# Fitting a nanobody to an acidic site on an IrrE-like protein

Carboxylates are costly to take out of water, while hydrocarbon side chains favor burial. A binder faces both at this site on the IrrE N-terminal-like domain-containing protein from Burkholderiales, where aspartates and glutamates lie beside leucine, valine and proline. How can a nanobody cover such a mixed surface?

All structures and binding changes here are computed, and none is confirmed by measurement.

Target sequence: MLKLELIELADLVHPEQLVDAIIQQNPGIELPIPIEELARLAGITKIEPLESVGFEGTLIANAEKSAGAIFYSSRSPRPRQRFTIGHELGHFLLPWHRQTTFNCTAEDIGSRANKDWEIQANQFAAELLIPQKLLKPRLHKFQDPELDHVLTLAEEFGTSVTMTAHRLAEQSDYPCAFVFSKDNQVRYSVKSAHFAEQLCVWKGNSLPAGSPSRQQTSSHDEWHELDSTWWLKERRGGEFPEMVYEQTLCQEDGYKITLLAYE

Starting nanobody: QGQLVESGGGLVQPGGSLRLSCADAGSGFSSSILAWYRQAPGKERELVARIYPNSRARYADFVKGRFTISRDNAKSTLYLQMNSLKPEDTAMYYCARFVLSGPDGYLYWGQGTRVTVSA

Co-folded model of the target and the binder:
């Protein structure tokens, strides 16, 4: 049975500490994380889809945050709906999120958020849906990351491929990076802590000329070994890697996800 | 968007064979990663097999060479050939596709087809 000891959560102001406490209170929690049940235990009395204009999610709560309602876009795919519910639950549980109403746009709920409280709510949702305590053992068993691991984790945690890649990179003990692109133009990238090298491409740049990542490939599971200077900004000294390894997942409408790794 | 429709399930005796099919009305089938999953009563859903666009496949350990996943890109159809069926293979079988339109990507499921292996 799930439980929330709300008194023990009340002073936790950081998303990661709050999530860790929730998971610690529920050591046998099953995947995918039962986000609606957790929200109800926290005091959310209504969780409903809504066909809203301009908003991806909404939280309405009383002043003491003892009761609230969450509404989410009925048009979003289920993993996005789960993330949205987690985002609004973050506003409900995080102490400094004191408004009684949060109307959150699609930009607010995602990597492009620019308000501190939206960024914190996104962090809470991502960490609750893919908790470090559950993710780390799987990454340890996988060892070196590959795109198949992202797909496996996305299914298991009930999250989007993109969010799952972000969480994998954040928690990996290996040097890896994910580059997200559209029409061979870099949109952004995320790197693991162990990916110390700087990429030589960034938002708005083309993917490296001649790189397999620029091609429509049917070999998502195939690794391509490249001279590291195709992707990495060359530096002198130390352990600059000579080779970089890439896998690319081609999406529809020109979207791609490229995984980079080196030794 | 694109609907995955499974077929070919049914009742079969132990040791028998079935061929499951999954038709995909959506675009982008030939570039998609596809999978079969199953869920037995009271159990969690589990991966059976995954197939990449290059037709390379991965299988769960319990398959032990009994099942073969394949794809026909011209017909936009995914297959699972199931041989040497056992009572423990009784489950609802789902075809799945990673839908990668837009920036996020997510797993999309069919409605499932029931396989019953019974003496």

Residues are numbered sequentially along each chain, not by an antibody scheme. Each trial mutates the incumbent, the best nanobody so far, and is judged against it.

## The CDR loops across the site

Trial 1 pairs Y52W in CDR2 with G102L in CDR3. With both installed, the nanobody is predicted to be an inferior binder. In the incumbent, Tyr52 hydrogen-bonds to target Asp148 and rests against target His220 and Asp221, while the Gly102 backbone bonds to target Gln251. The variant cannot be placed reliably. Added bulk may be responsible, but neither mutation can be singled out.

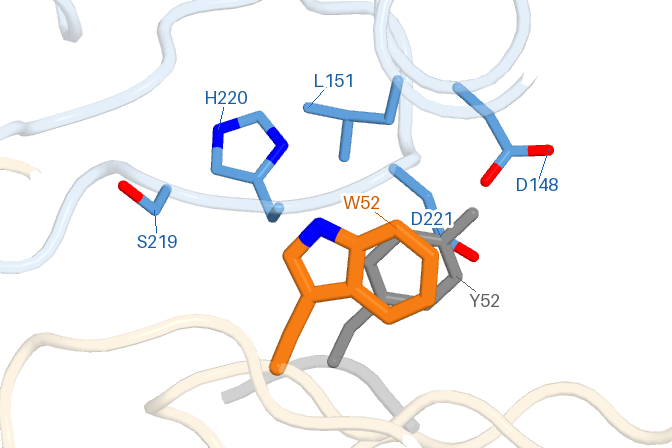
Y52W, with the old side chain gray, the new one orange, and target residues including Asp148, His220 and Asp221 blue. These views use one predicted model apiece and draw its polar contacts as dashes; the text goes by what most predictions agree on, which may be fewer bonds.

Trial 2 combines S27R in CDR1 with Y106L in CDR3. According to the model, this pair likely diminishes binding. Binder Ser27 only grazes target Glu252, whereas binder Tyr106 lies against target Pro77 and Pro79. Aromatic rings stack well on prolines, so leucine may fit less well, though without a dependable pose the cause stays open.

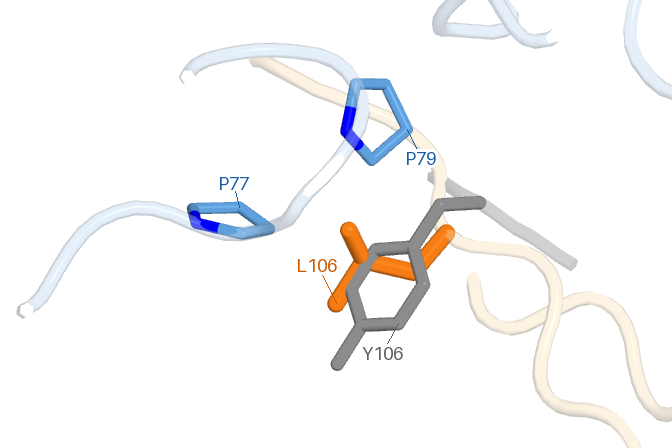
Y106L beside target Pro77 and Pro79.

Trial 3 gives the S27H and R50V variant, which is expected to bind worse. The incumbent's Arg50, in CDR2, forms a salt bridge with target Asp148 and a hydrogen bond to target Thr152. A valine side chain can do neither, but the variant's placement is uncertain and the histidine may also contribute.

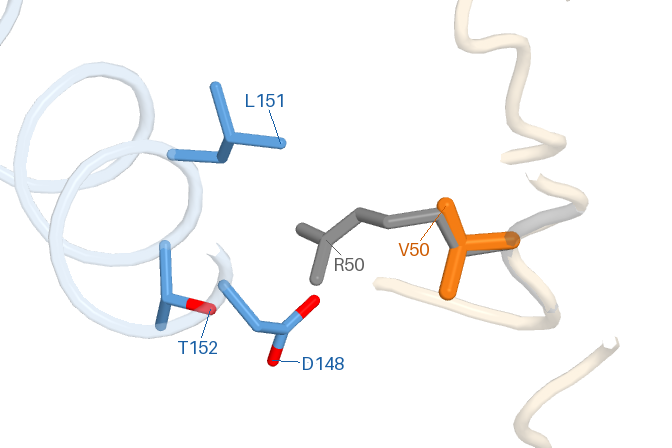
R50V laid onto the earlier design's pose, near target Asp148, Leu151 and Thr152.

## Around the target strand from Leu249 to Glu252

In trial 4, the CDR3 mutation G105L makes predicted binding stronger. Glycine offers only a backbone hydrogen bond to target Val161. Leucine keeps it and adds packing against target Val161, Leu249 and Gln251. Filling this space appears to outweigh the loss of backbone hydrogen bonds at binder Leu100 and Pro103. The variant becomes the incumbent.

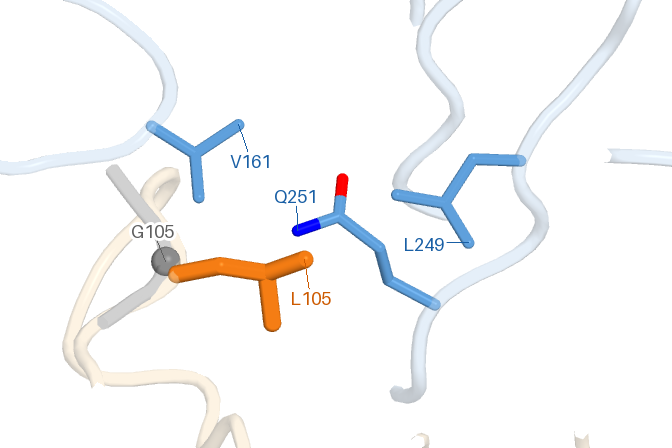
G105L among target Val161, Leu249 and Gln251.

Following G28S in trial 5, the target is predicted to be bound worse than by the incumbent. Binder Gly28 in CDR1 scarcely reaches target Glu252, and serine gains a hydrogen bond to it. Elsewhere, binder Pro53 loses contact with target His220, and binder Leu100 with target Asp253. The loops may have shifted unfavorably, and a new hydrogen bond can be worth little when it merely replaces one to water.

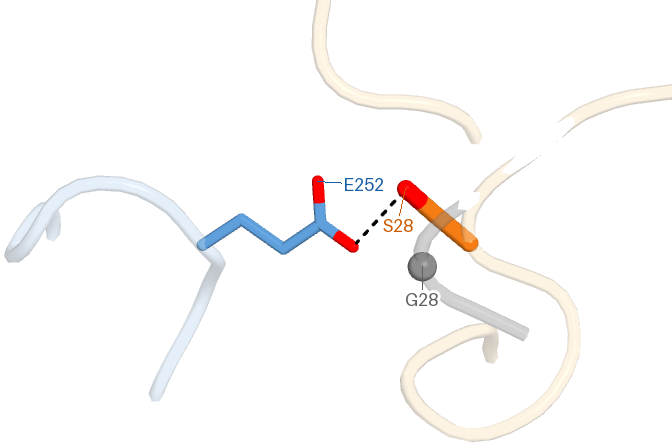
G28S next to target Glu252.

## The Asp148 helix and its nonpolar neighbors

Trial 6 introduces R50Y and Y106N. Relative to the incumbent, this variant probably binds far worse, by the model's estimate. Beforehand, binder Arg50 engages target Asp148, Leu151 and Thr152, and binder Tyr106 covers target Pro77, Pro79, Arg80 and Ser160. No trustworthy pose emerges afterward. A charge and a broad packing surface disappear together, so their effects cannot be separated.

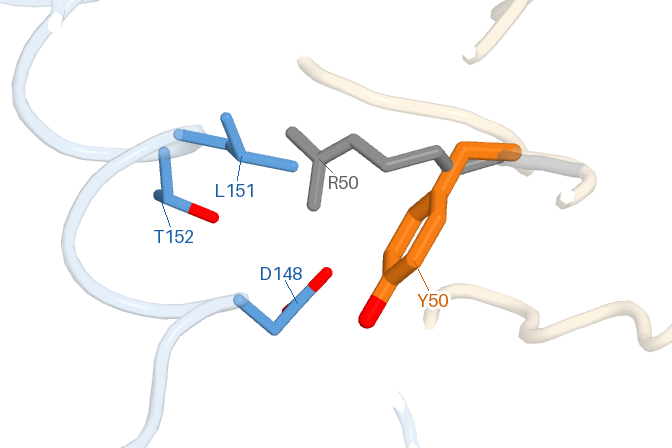
R50Y superimposed on the earlier design's pose, with target Asp148, Leu151 and Thr152.

With R50W alone installed in trial 7, the nanobody is predicted to be a far inferior binder. Its position on the target is again unresolved, but this time the mutation is isolated. Valine, tyrosine and tryptophan differ widely in size, and all appear in losing variants. A plausible common cause is that none can replace arginine's salt bridge to target Asp148.

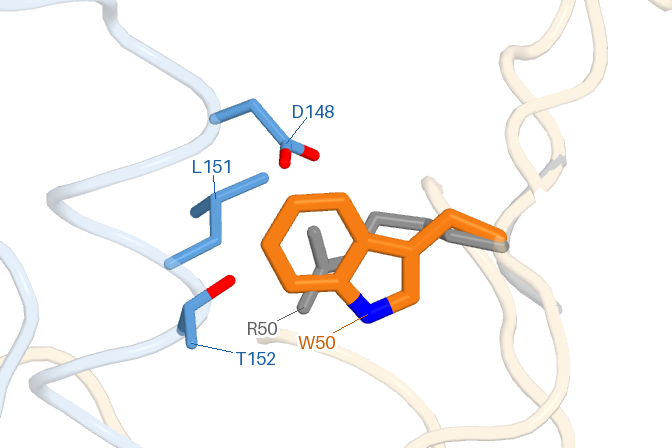
R50W overlaid on the earlier design's pose, facing target Asp148, Leu151 and Thr152.

Trial 8 joins I33T in CDR1 to the reversion L105G. The model says the combination likely diminishes binding. Binder Ile33 sits against target Leu151 and Leu249, whereas threonine contacts and hydrogen-bonds to target His220. Binder Gly105 retains the backbone bond to target Val161 but gives up leucine's packing. Both mutations reduce nonpolar contact, a likely explanation that agrees with trial 4, though threonine's share is unknown.

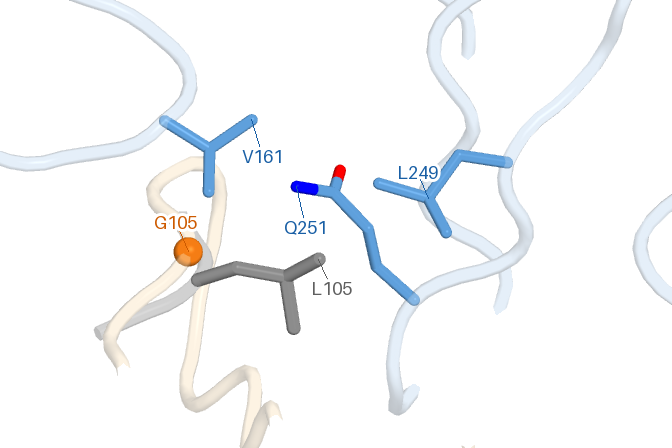
L105G near target Val161, Leu249 and Gln251.

## CDR2 between target Asp221 and Asp148

Trial 9 gives the N54S variant, which is computed to bind far better. Binder Asn54 already hydrogen-bonds to target Asp221, and serine does so through both side chain and backbone. Binder Tyr52 also gains contact with target Leu249, while CDR2 sheds some packing on target His220 and Asp221. The shorter side chain may let the loop settle around the carboxylate, although the contacts only partly explain so large a gain. N54S joins G105L in the incumbent.

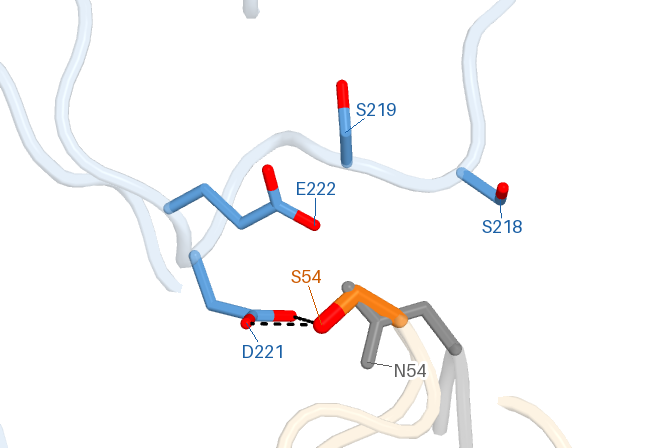
N54S with target Ser218, Ser219, Asp221 and Glu222.

In trial 10, R58K makes essentially no difference to predicted binding. Lysine still touches target Asp148 but lacks arginine's salt bridge to it, while binder Arg97 gains a bridge to target Glu252. These changes may offset each other, and the incumbent stays.

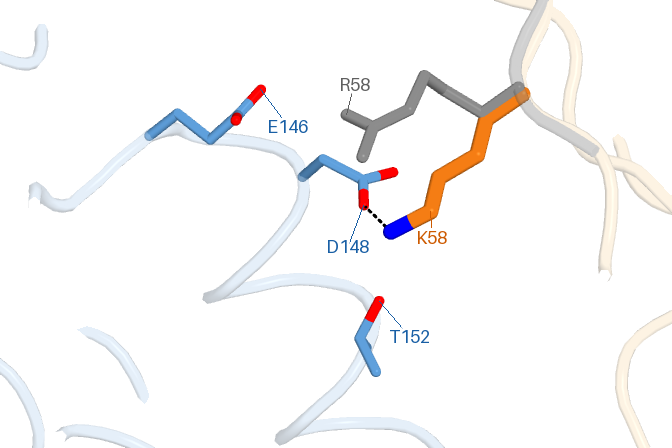
R58K near target Glu146, Asp148 and Thr152.

Following Y52M in trial 11, the target is expected to be bound far worse than by the incumbent. Methionine preserves contact with target Leu151 and Asp221, but loses tyrosine's hydrogen bond to target Asp148 and its packing on target Leu249. Binder Trp109 also parts from target Glu155. Tyrosine probably suits this mixed patch because its ring covers hydrocarbon while its hydroxyl serves a carboxylate.

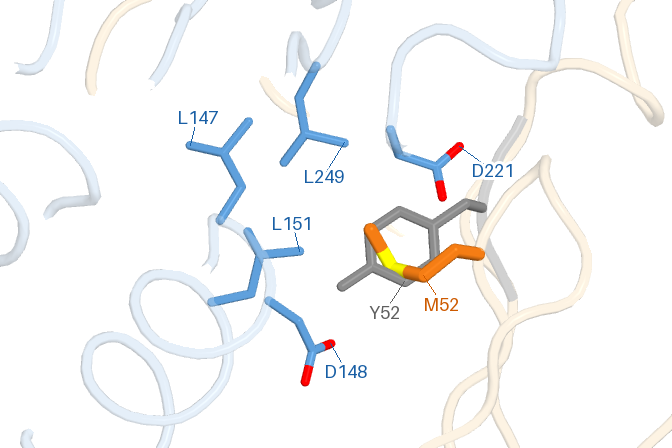
Y52M amid target Asp148, Leu151, Asp221 and Leu249.

## CDR3 and CDR1 around target Thr162 and Glu252

Trial 12 combines R58K with L100R. Relative to the incumbent, the modelled variant probably binds better. Binder Leu100 lies along target Gln251, Glu252, Asp253 and Tyr255. Arginine keeps all but the Gln251 contact, adding a salt bridge to Asp253 and a hydrogen bond to the Glu252 backbone. Binder Lys58 this time preserves the bridge to target Asp148. Since R58K alone is neutral, the gain probably comes from Arg100 complementing an acidic patch. Both mutations are carried forward.

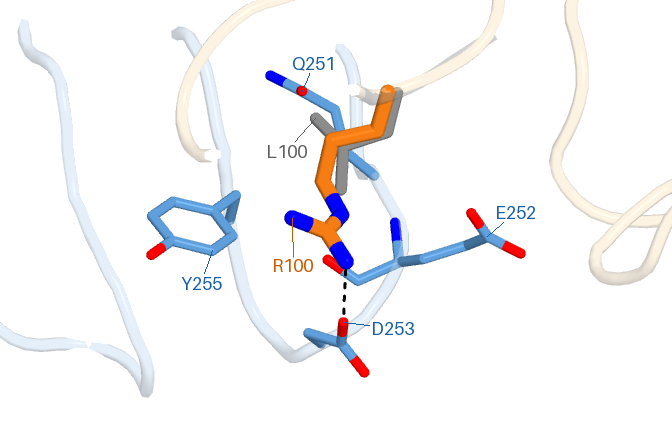
L100R alongside target Gln251, Glu252, Asp253 and Tyr255.

With D104T installed in trial 13, the nanobody is predicted to prove a far inferior binder. Binder Asp104 hydrogen-bonds to target Ser160 and to both the side chain and backbone of target Thr162. Threonine retains the Thr162 bonds but merely touches Ser160, and binder Gly28 loses its backbone bond to target Glu252. A branched carboxylate seems better able to satisfy the clustered donors, even on a generally acidic target.

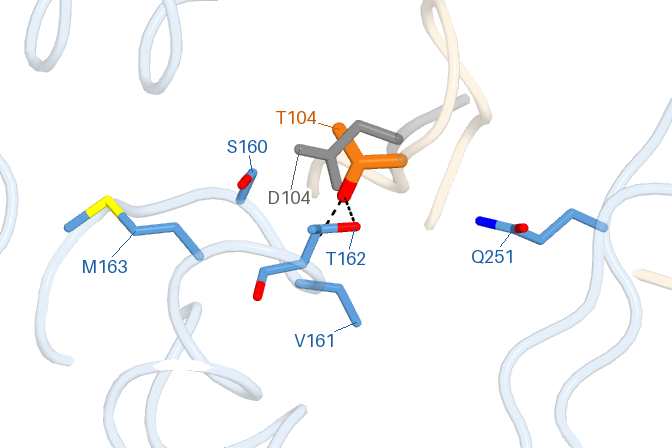
D104T beside target Ser160, Val161 and Thr162.

Trial 14 pairs I33T with R100A, which the calculation suggests diminishes binding. Threonine again trades packing on target Leu151 and Leu249 for a hydrogen bond to target His220. Alanine touches target Glu252 but forfeits arginine's backbone bond there, along with the contacts to target Asp253 and Tyr255. Either loss could account for the result.

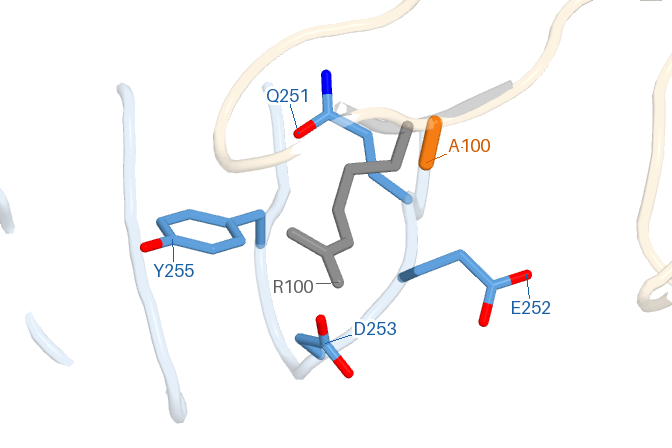
R100A with target Gln251, Glu252, Asp253 and Tyr255.

Trial 15 gives the S31T variant, which is predicted to bind about the same. At this CDR1 position, serine and threonine alike only brush target Cys250 and Glu252, so the extra methyl group apparently has little to act on. The incumbent is retained.

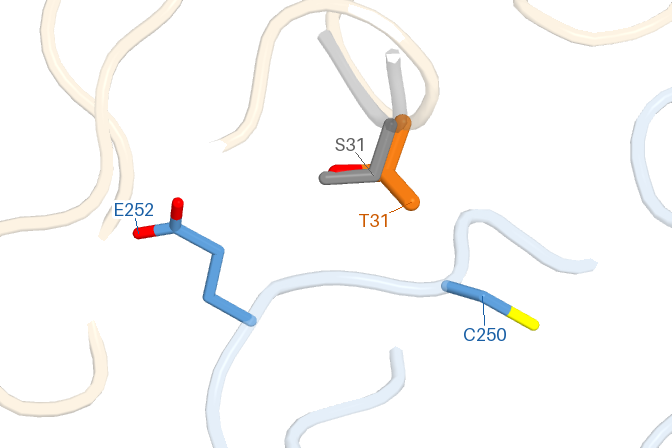
S31T near target Cys250 and Glu252.

## The whole interface

The best design overall is that of trial 12. It carries N54S, R58K, L100R and G105L, has a confidently modelled interface, and is predicted to bind far better than the starting nanobody.

Final sequence: QGQLVESGGGLVQPGGSLRLSCADAGSGFSSSILAWYRQAPGKERELVARIYPSSRAKYADFVKGRFTISRDNAKSTLYLQMNSLKPEDTAMYYCARFVRSGPDLYLYWGQGTRVTVSA

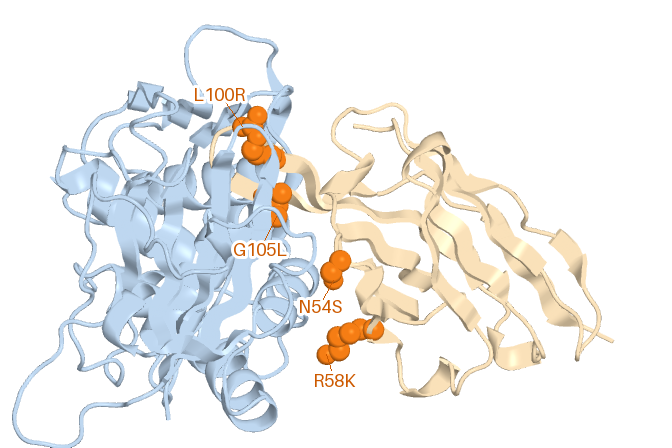
The final complex, with the target pale blue, the binder pale orange and the side chains that differ from the start as orange spheres.

The predictions favor positive charges placed directly against the target's acids: binder Arg50 at Asp148, supported by arginine or lysine at position 58, and binder Arg100 at Asp253. They also favor particular hydrogen-bonding partners, with a small serine at 54 for target Asp221, tyrosine at 52 for target Asp148, and aspartate at 104 for target Ser160 and Thr162.

Between these polar anchors, they favor leucine at 105 to cover target Val161 and its neighbors. Binder Ile33 on the target's leucines and Tyr106 on its prolines also look worth keeping, though neither is mutated alone.

The predictions argue against an uncharged, bulky residue at binder position 50, methionine at 52, threonine at 104, and trading nonpolar packing for a peripheral hydrogen bond. The mutations tried at the CDR1 fringe, positions 27, 28 and 31, show no computed benefit. What the modelled target rewards is a close local match, with charge against carboxylate, acceptor against donor and hydrocarbon against hydrocarbon.